Biochemist: The target is a lactococcin 972 family bacteriocin from Eubacteriales: MNLKKIGAILTIGGMVISGSYATLSYADNEIGHGSEIITEQVTRKITSGNYDGGYWIRGKSDSNKVVSKYKHYTASKWRASTTNGTGSYHDGGWKTPDKNDNRSLSVSEKLTWTSSGVNKANYDYQK

The starting nanobody, numbered sequentially along its chain, is: QVQLVESGGGLVQAGGTLKLSCAASGSTSGILYMAWYRQAPGKQRELVASITDSGGTNYADSVKGRFTISKDNAENTLYLRMNSLKPEDTAVYYCKALVRLPGSESVYWGQGTQVTVSS

Predicted starting complex, target first:
Amino acid sequence: MNLKKIGAILTIGGMVISGSYATLSYADNEIGHGSEIITEQVTRKITSGNYDGGYWIRGKSDSNKVVSKYKHYTASKWRASTTNGTGSYHDGGWKTPDKNDNRSLSVSEKLTWTSSGVNKANYDYQK
Amino acid sequence: QVQLVESGGGLVQAGGTLKLSCAASGSTSGILYMAWYRQAPGKQRELVASITDSGGTNYADSVKGRFTISKDNAENTLYLRMNSLKPEDTAVYYCKALVRLPGSESVYWGQGTQVTVSS
């Protein structure tokens, strides 16, 4: 699986703006997964939005943590997880809807972002 | 292209242990996730456990705490260690891989290995 850095360096009045890595996702008829390499960013550290039928928040926190938070609007269960450049792994646990179909974020925000190695935010769901 | 070959099935008494293996060969660098499914007579094939390329695992509720999925990336071999086996675990167990190829994603299945748990 190959991830490509997507971005450009643009100089405007001496300011340098760099891009971010593309999100990699895959799914079949039963499970889905998404992943993004979390790099040092000049302008935006946390990104959020709808992805694969769920809501995903990911990035690097002000406390220098790798962040993944995810909930799915229709799946039977979902999970957010992170890895950092030391190879450490953390996840927020699998979540399921409650009896009223309320859906909460699975939250992974414990691992320190590392300047070496690869830092990733991930989500998973089962339909 | 990817080929999957399961082994390790057999007959075991309830409470027993088995370890299934699935050797993957071919274009294995594109494997996105691998999983164990099972199909009992008269039932639909169901997910037992899965592991993604990021290392995250998922288990069916019926096997949590009893089964452990793992993968040896150096040998491209998926494992399922099954403890505390019950007659209800009797099924053909299939290995599955989702593989990203240039311009596509494809699902591959093994031929299956029989697990029979006697009471």

Structural biologist: The structures and binding effects we discuss are all computed predictions, not laboratory measurements.

Biochemist: The first trial combines Y33R, T52D and E105Y. The binder's Tyr33, in CDR1, rests against target Tyr26, Asp28 and Ile31 and hydrogen-bonds to Asp28, while its Thr52 and Glu105 only graze the target. Are these swaps deleterious to binding?

Structural biologist: Yes, they are predicted to be highly deleterious, and no reliable bound arrangement emerges. Losing the tyrosine's packing may matter, but the three swaps can't be separated.

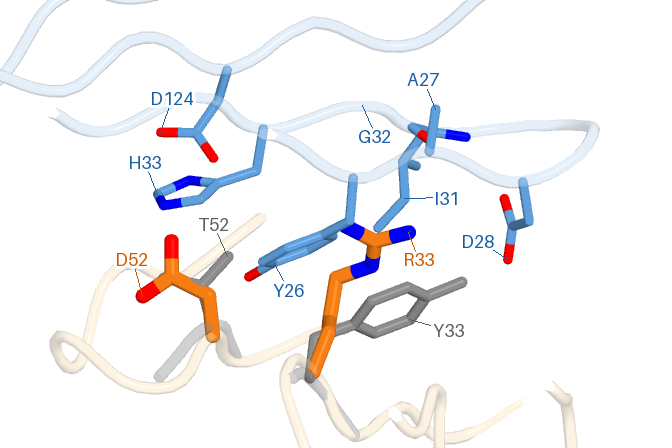
Y33R and T52D are overlaid on the starting pose near target Tyr26, Asp28, Ile31 and His33, with old side chains gray, new ones orange and target residues blue. Dashes in these pictures mark polar contacts in a single prediction; the text counts only contacts that most of the models share.

Biochemist: Next, Y33V replaces that same packed tyrosine, again with T52D and E105Y. Does this render the binder less effective?

Structural biologist: Yes, far less effective in the model, again without a trustworthy pose. Valine may be too short to replace the ring, or the two shared swaps may be responsible.

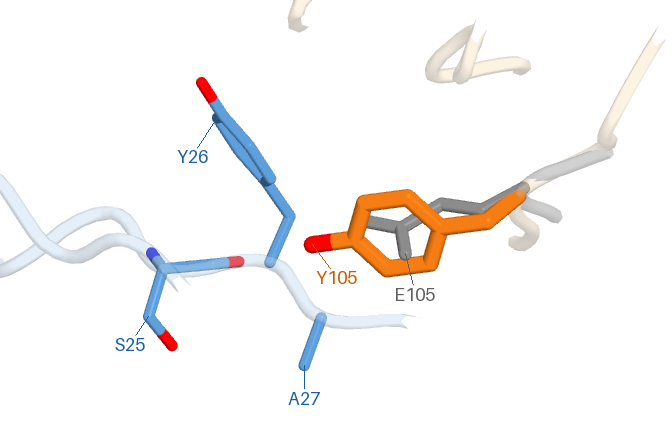
E105Y is overlaid on the starting pose beside target Ser25, Tyr26 and Ala27.

Biochemist: Now Y33R comes with G56A and N58F in CDR2. Binder Gly56 brushes target Arg79 and Tyr89, and binder Asn58 hydrogen-bonds to target Lys77 and Gln126 while lying against Trp94. Is binding diminished?

Structural biologist: Yes, predicted binding is greatly diminished, and the binder can't be placed reliably. Phenylalanine can't make the amide's hydrogen bonds, which could compound the loss of the tyrosine.

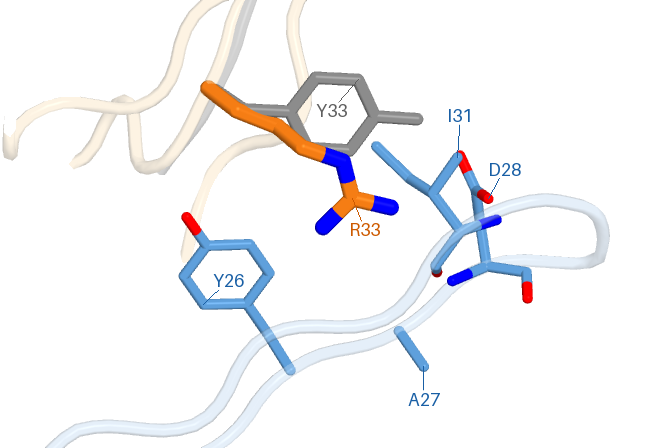
Y33R is overlaid on the starting pose among target Tyr26, Asp28 and Ile31.

Biochemist: Take Y33L, S54V and Y59V. Besides the tyrosine at 33, this replaces binder Ser54, which skims target His33, Ser35, Tyr89 and Asn122, and binder Tyr59, whose backbone hydrogen-bonds to target Lys77. Would ordering it give me a better binder?

Structural biologist: Yes, a better one by prediction, so it becomes the current lead. Leu33 packs against target Ile31 and Val54 against target Thr83 and Asn122, while Val59 has no lasting contact. The pose shifts: binder Asp53 moves its hydrogen bond from target Tyr26 to His33, binder Leu32 loses its backbone bond to Tyr26, and binder Tyr37 stops packing against target Glu30. Valine's added nonpolar surface at 54 plausibly helps, though no swap is isolated.

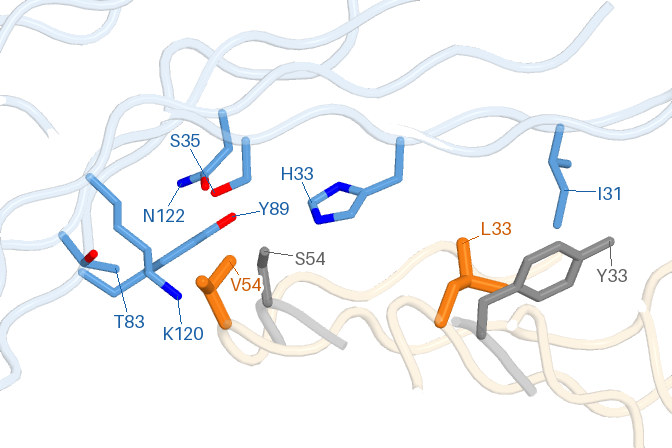
S54V and Y33L are shown with target Ile31, His33, Thr83 and Asn122.

Biochemist: In CDR3, Lys96 forms a salt bridge with target Asp28, and Arg100 leans on target Leu24 and hydrogen-bonds to the backbone of Ser25. For K96W with R100E, which way does binding move, if at all?

Structural biologist: Sharply downward in the prediction, with no dependable pose. Tryptophan can't keep the salt bridge and glutamate reverses a charge, so either could be costly.

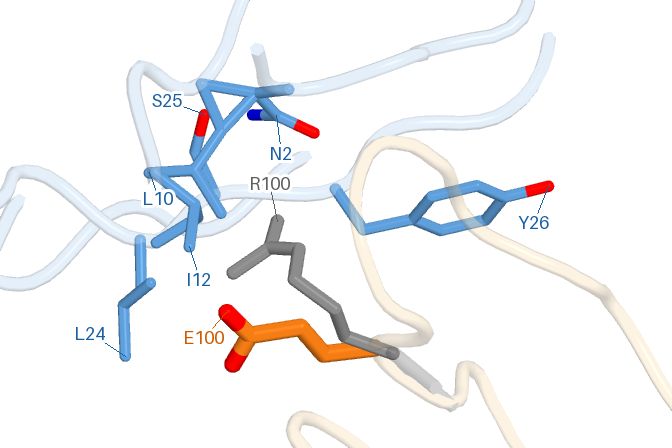
R100E is overlaid on the current lead's pose near target Leu24, Ser25 and Tyr26.

Biochemist: Next are D53K, T57V and N58D. Binder Asp53 hydrogen-bonds to target His33, the backbone of binder Thr57 to target Arg79, and binder Asn58 to target Lys77 and Gln126. Is this set deleterious?

Structural biologist: Yes, severely so as computed, and no convincing complex forms. Aspartate might seem to suit target Lys77, but it lacks asparagine's hydrogen-bond donor. The charge reversal at 53 is another suspect.

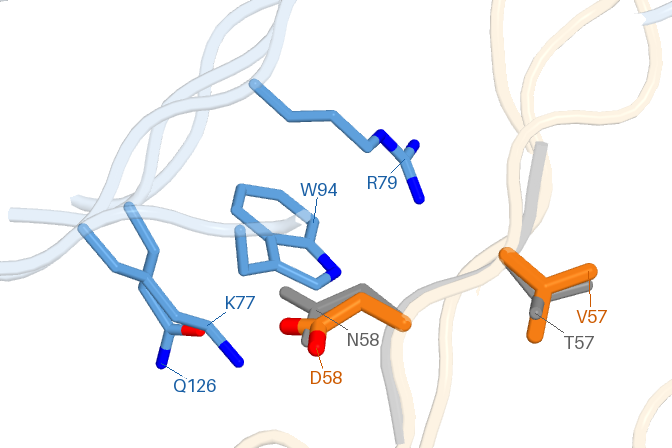
N58D and T57V are overlaid on the current lead's pose by target Lys77, Arg79, Trp94 and Gln126.

Biochemist: N58L replaces that same hydrogen-bonding asparagine, and V107F replaces a CDR3 valine resting on target Tyr26. Does the pair render the binder less effective?

Structural biologist: Yes, it is expected to be far less effective, and its placement is uncertain. Leucine has roughly asparagine's shape without its polarity, which hints that the hydrogen bonds matter, although phenylalanine's bulk could also interfere.

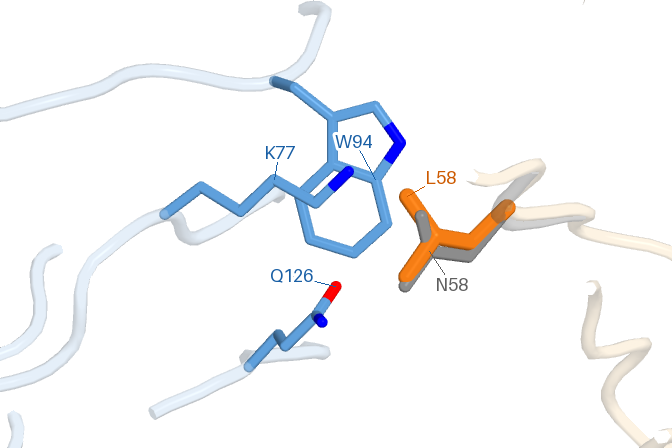
N58L is overlaid on the current lead's pose beside target Lys77, Trp94 and Gln126.

Biochemist: Binder Ser50 has no stable contact, and binder Leu98 sits against target Tyr26. Is binding diminished with S50N and L98P?

Structural biologist: No, modelled binding is enhanced, and both swaps enter the current lead. Asn50 meets target Ile31, and Pro98 keeps the contact with target Tyr26. As the pose shifts, binder Leu32 gains packing against target Leu24, and binder Leu33 against Tyr26. This broader packing may explain the gain, whichever swap drives it.

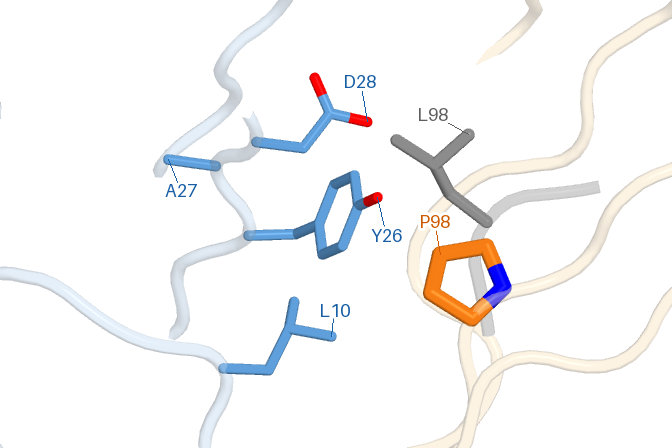
L98P is shown with target Tyr26, Ala27 and Asp28.

Biochemist: Consider D53E, N58I and V59T. Binder Asp53 now pairs with target Lys120 as well as His33, binder Asn58 keeps its three partners, and binder Val59 grazes target Lys77. Would ordering this give me a better binder?

Structural biologist: No, a far worse one by prediction. In a shifted pose, Glu53 keeps both partners and adds a hydrogen bond to target Ser35, while Thr59 holds no contact. Ile58 touches target Ile31 and Trp94, but the bonds to Lys77 and Gln126 are gone, and binder Asn50 leaves Ile31. Those losses probably outweigh the additions.

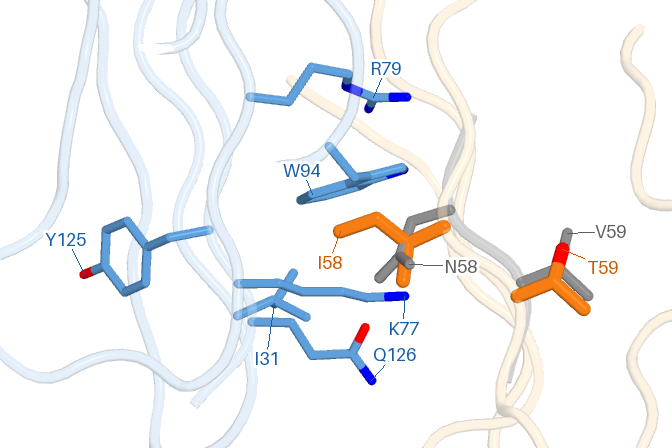
N58I and V59T are shown with target Ile31, Lys77, Trp94 and Gln126.

Biochemist: Binder Leu33 lies against target Tyr26 and Ile31, while binder Ser106 has no regular partner. For L33Y with S106N, what is the direction of any change?

Structural biologist: Downward: computed binding deteriorates. Tyr33 touches the same two residues, Asn106 remains unengaged, and a shift brings binder Leu32 against target Tyr26. These contacts don't explain the decline.

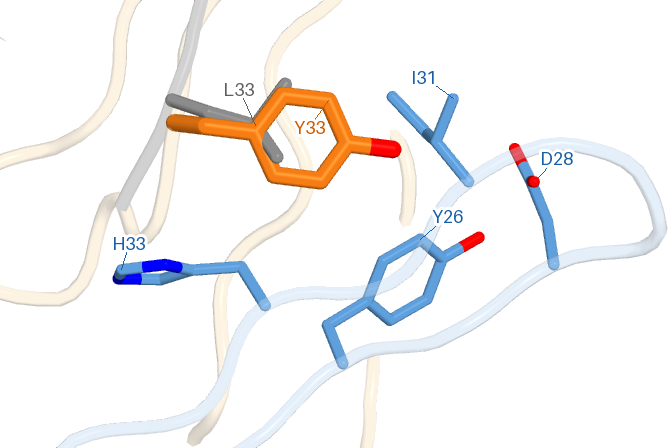
L33Y is shown with target Tyr26, Asp28, Ile31 and His33.

Biochemist: Now L33Y comes with L32I and P98L. Binder Leu32 contacts target Leu24 and Ser25, binder Leu33 target Tyr26 and Ile31, and binder Pro98 that same Tyr26. Is this combination deleterious?

Structural biologist: No, it is predicted to be advantageous, and it becomes the current lead. The binder resettles with Ile32 on target His33, Tyr33 on target Ile31 and Leu98 just reaching target Asn29. Framework Leu47 gains packing on Ile31, and binder Arg100 hydrogen-bonds to the backbone of His33. Since 33 and 98 regain their starting residues, Ile32 is the only novelty, but the benefit may come from the whole move toward target Ile31 and His33.

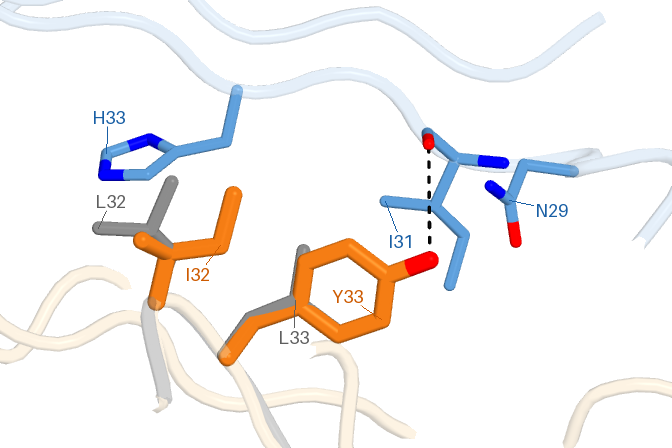
L33Y and L32I are shown near target Asn29, Ile31 and His33, with the previous binder overlaid on the new pose.

Biochemist: Next come Y33D, G56N and L98M. Binder Tyr33 covers target Ile31, while binder Gly56 lightly touches target Arg79 and Tyr89, and binder Leu98 target Asn29. Do these render the binder less effective?

Structural biologist: Yes, far less effective in the model, with no credible pose. A charged aspartate is probably a poor partner for the nonpolar Ile31, and position 56 may have little room for a side chain.

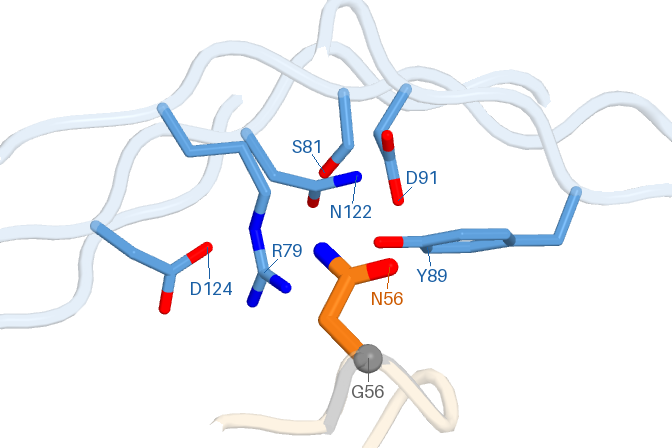
G56N is overlaid on the current lead's pose near target Arg79, Tyr89 and Asp91.

Biochemist: In CDR3, Gly103 and Tyr108 lack persistent contacts, and Val107 only brushes target Asn29. Is binding diminished with G103L, V107T and Y108H?

Structural biologist: Yes, predicted binding is greatly diminished. The pose moves, and none of the new side chains engages the target steadily. Contacts say little here, though the loop's shape may change.

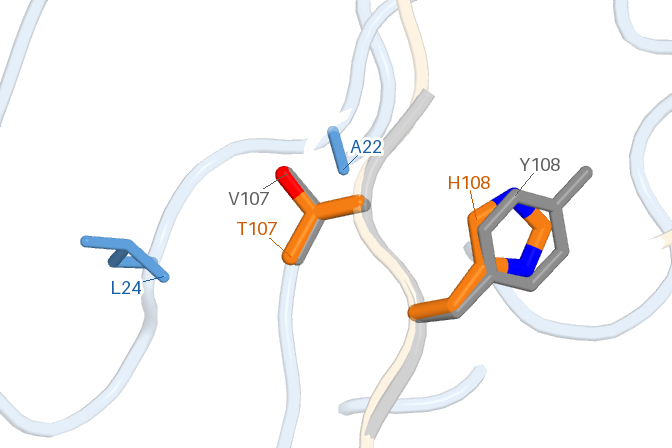
V107T and Y108H are shown with target Ala22 and Leu24, with the current lead overlaid on the variant's pose.

Biochemist: S106G and Y108I both replace CDR3 residues with no consistent target contact. Would ordering them give me a better binder than I have now?

Structural biologist: No, a much worse one is expected. Neither new residue finds a partner, but the pose shifts and binder Arg100 loses its bond to the backbone of target His33. This trial and the previous one both remove binder Tyr108, so it may support the loop indirectly.

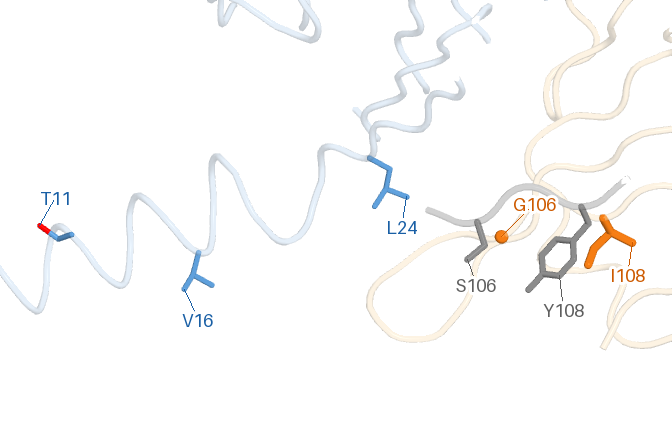
Y108I and S106G are shown with target Thr11, Val16 and Leu24.

Biochemist: Binder Tyr33 still rests on target Ile31, and binder Glu105 grazes target Asn29. For Y33L with E105P, which way does any change go?

Structural biologist: Downward: modelled binding deteriorates. Leu33 still reaches Ile31 and Pro105 has no lasting contact, while the shifted pose again breaks the bond from binder Arg100 to target His33. Proline may distort CDR3. Leucine and tyrosine at 33 each appear in both gains and losses, so the accompanying residues probably matter.

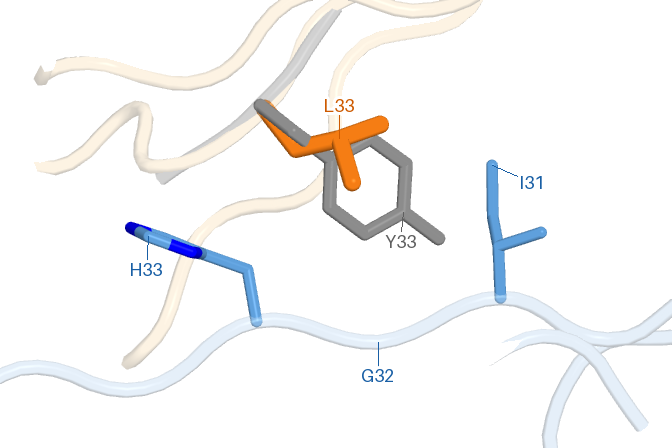
Y33L is shown near target Ile31, Gly32 and His33, with the current lead overlaid on the variant's pose.

Biochemist: Which design is best overall?

Structural biologist: The one from the L32I, L33Y and P98L trial, which is predicted to bind far better than the start and has a confidently modelled interface. Its net swaps are L32I, S50N, S54V and Y59V, giving: QVQLVESGGGLVQAGGTLKLSCAASGSTSGIIYMAWYRQAPGKQRELVANITDVGGTNVADSVKGRFTISKDNAENTLYLRMNSLKPEDTAVYYCKALVRLPGSESVYWGQGTQVTVSS

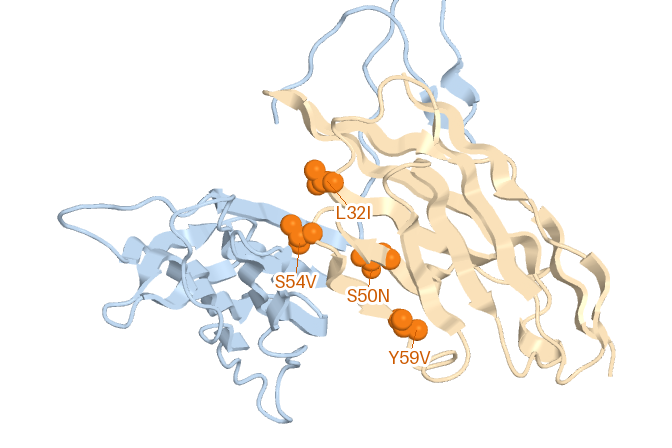
The final complex has the target in pale blue, the binder in pale orange and side chains that differ from the start as orange spheres.

Biochemist: What does this target want from a binder?

Structural biologist: The predictions favor uncharged packing around two target strand residues. Ile31 is met by binder Tyr33, Leu47 and Asn50, and His33 by binder Ile32 and Thr52. A small nonpolar valine at binder position 54 extends the packing to target Asn122.

They also favor keeping the surrounding hydrogen bonds. Binder Asn58 offers an amide to target Lys77 and Gln126 while resting on Trp94, and every variant replacing it fares far worse, though always alongside other swaps. Binder Asp53 and Arg100 hold target His33, while binder Tyr37, Lys96 and the backbone of Thr57 bond to target Glu30, Asn29 and Arg79, respectively.

With the same caution about combined swaps, the predictions argue against a charged or short side chain at binder position 33, charge reversals at 53 or 100, aspartate at 52, and replacing Gly56 or Tyr108. Even CDR3 residues that make no contact appear risky to change.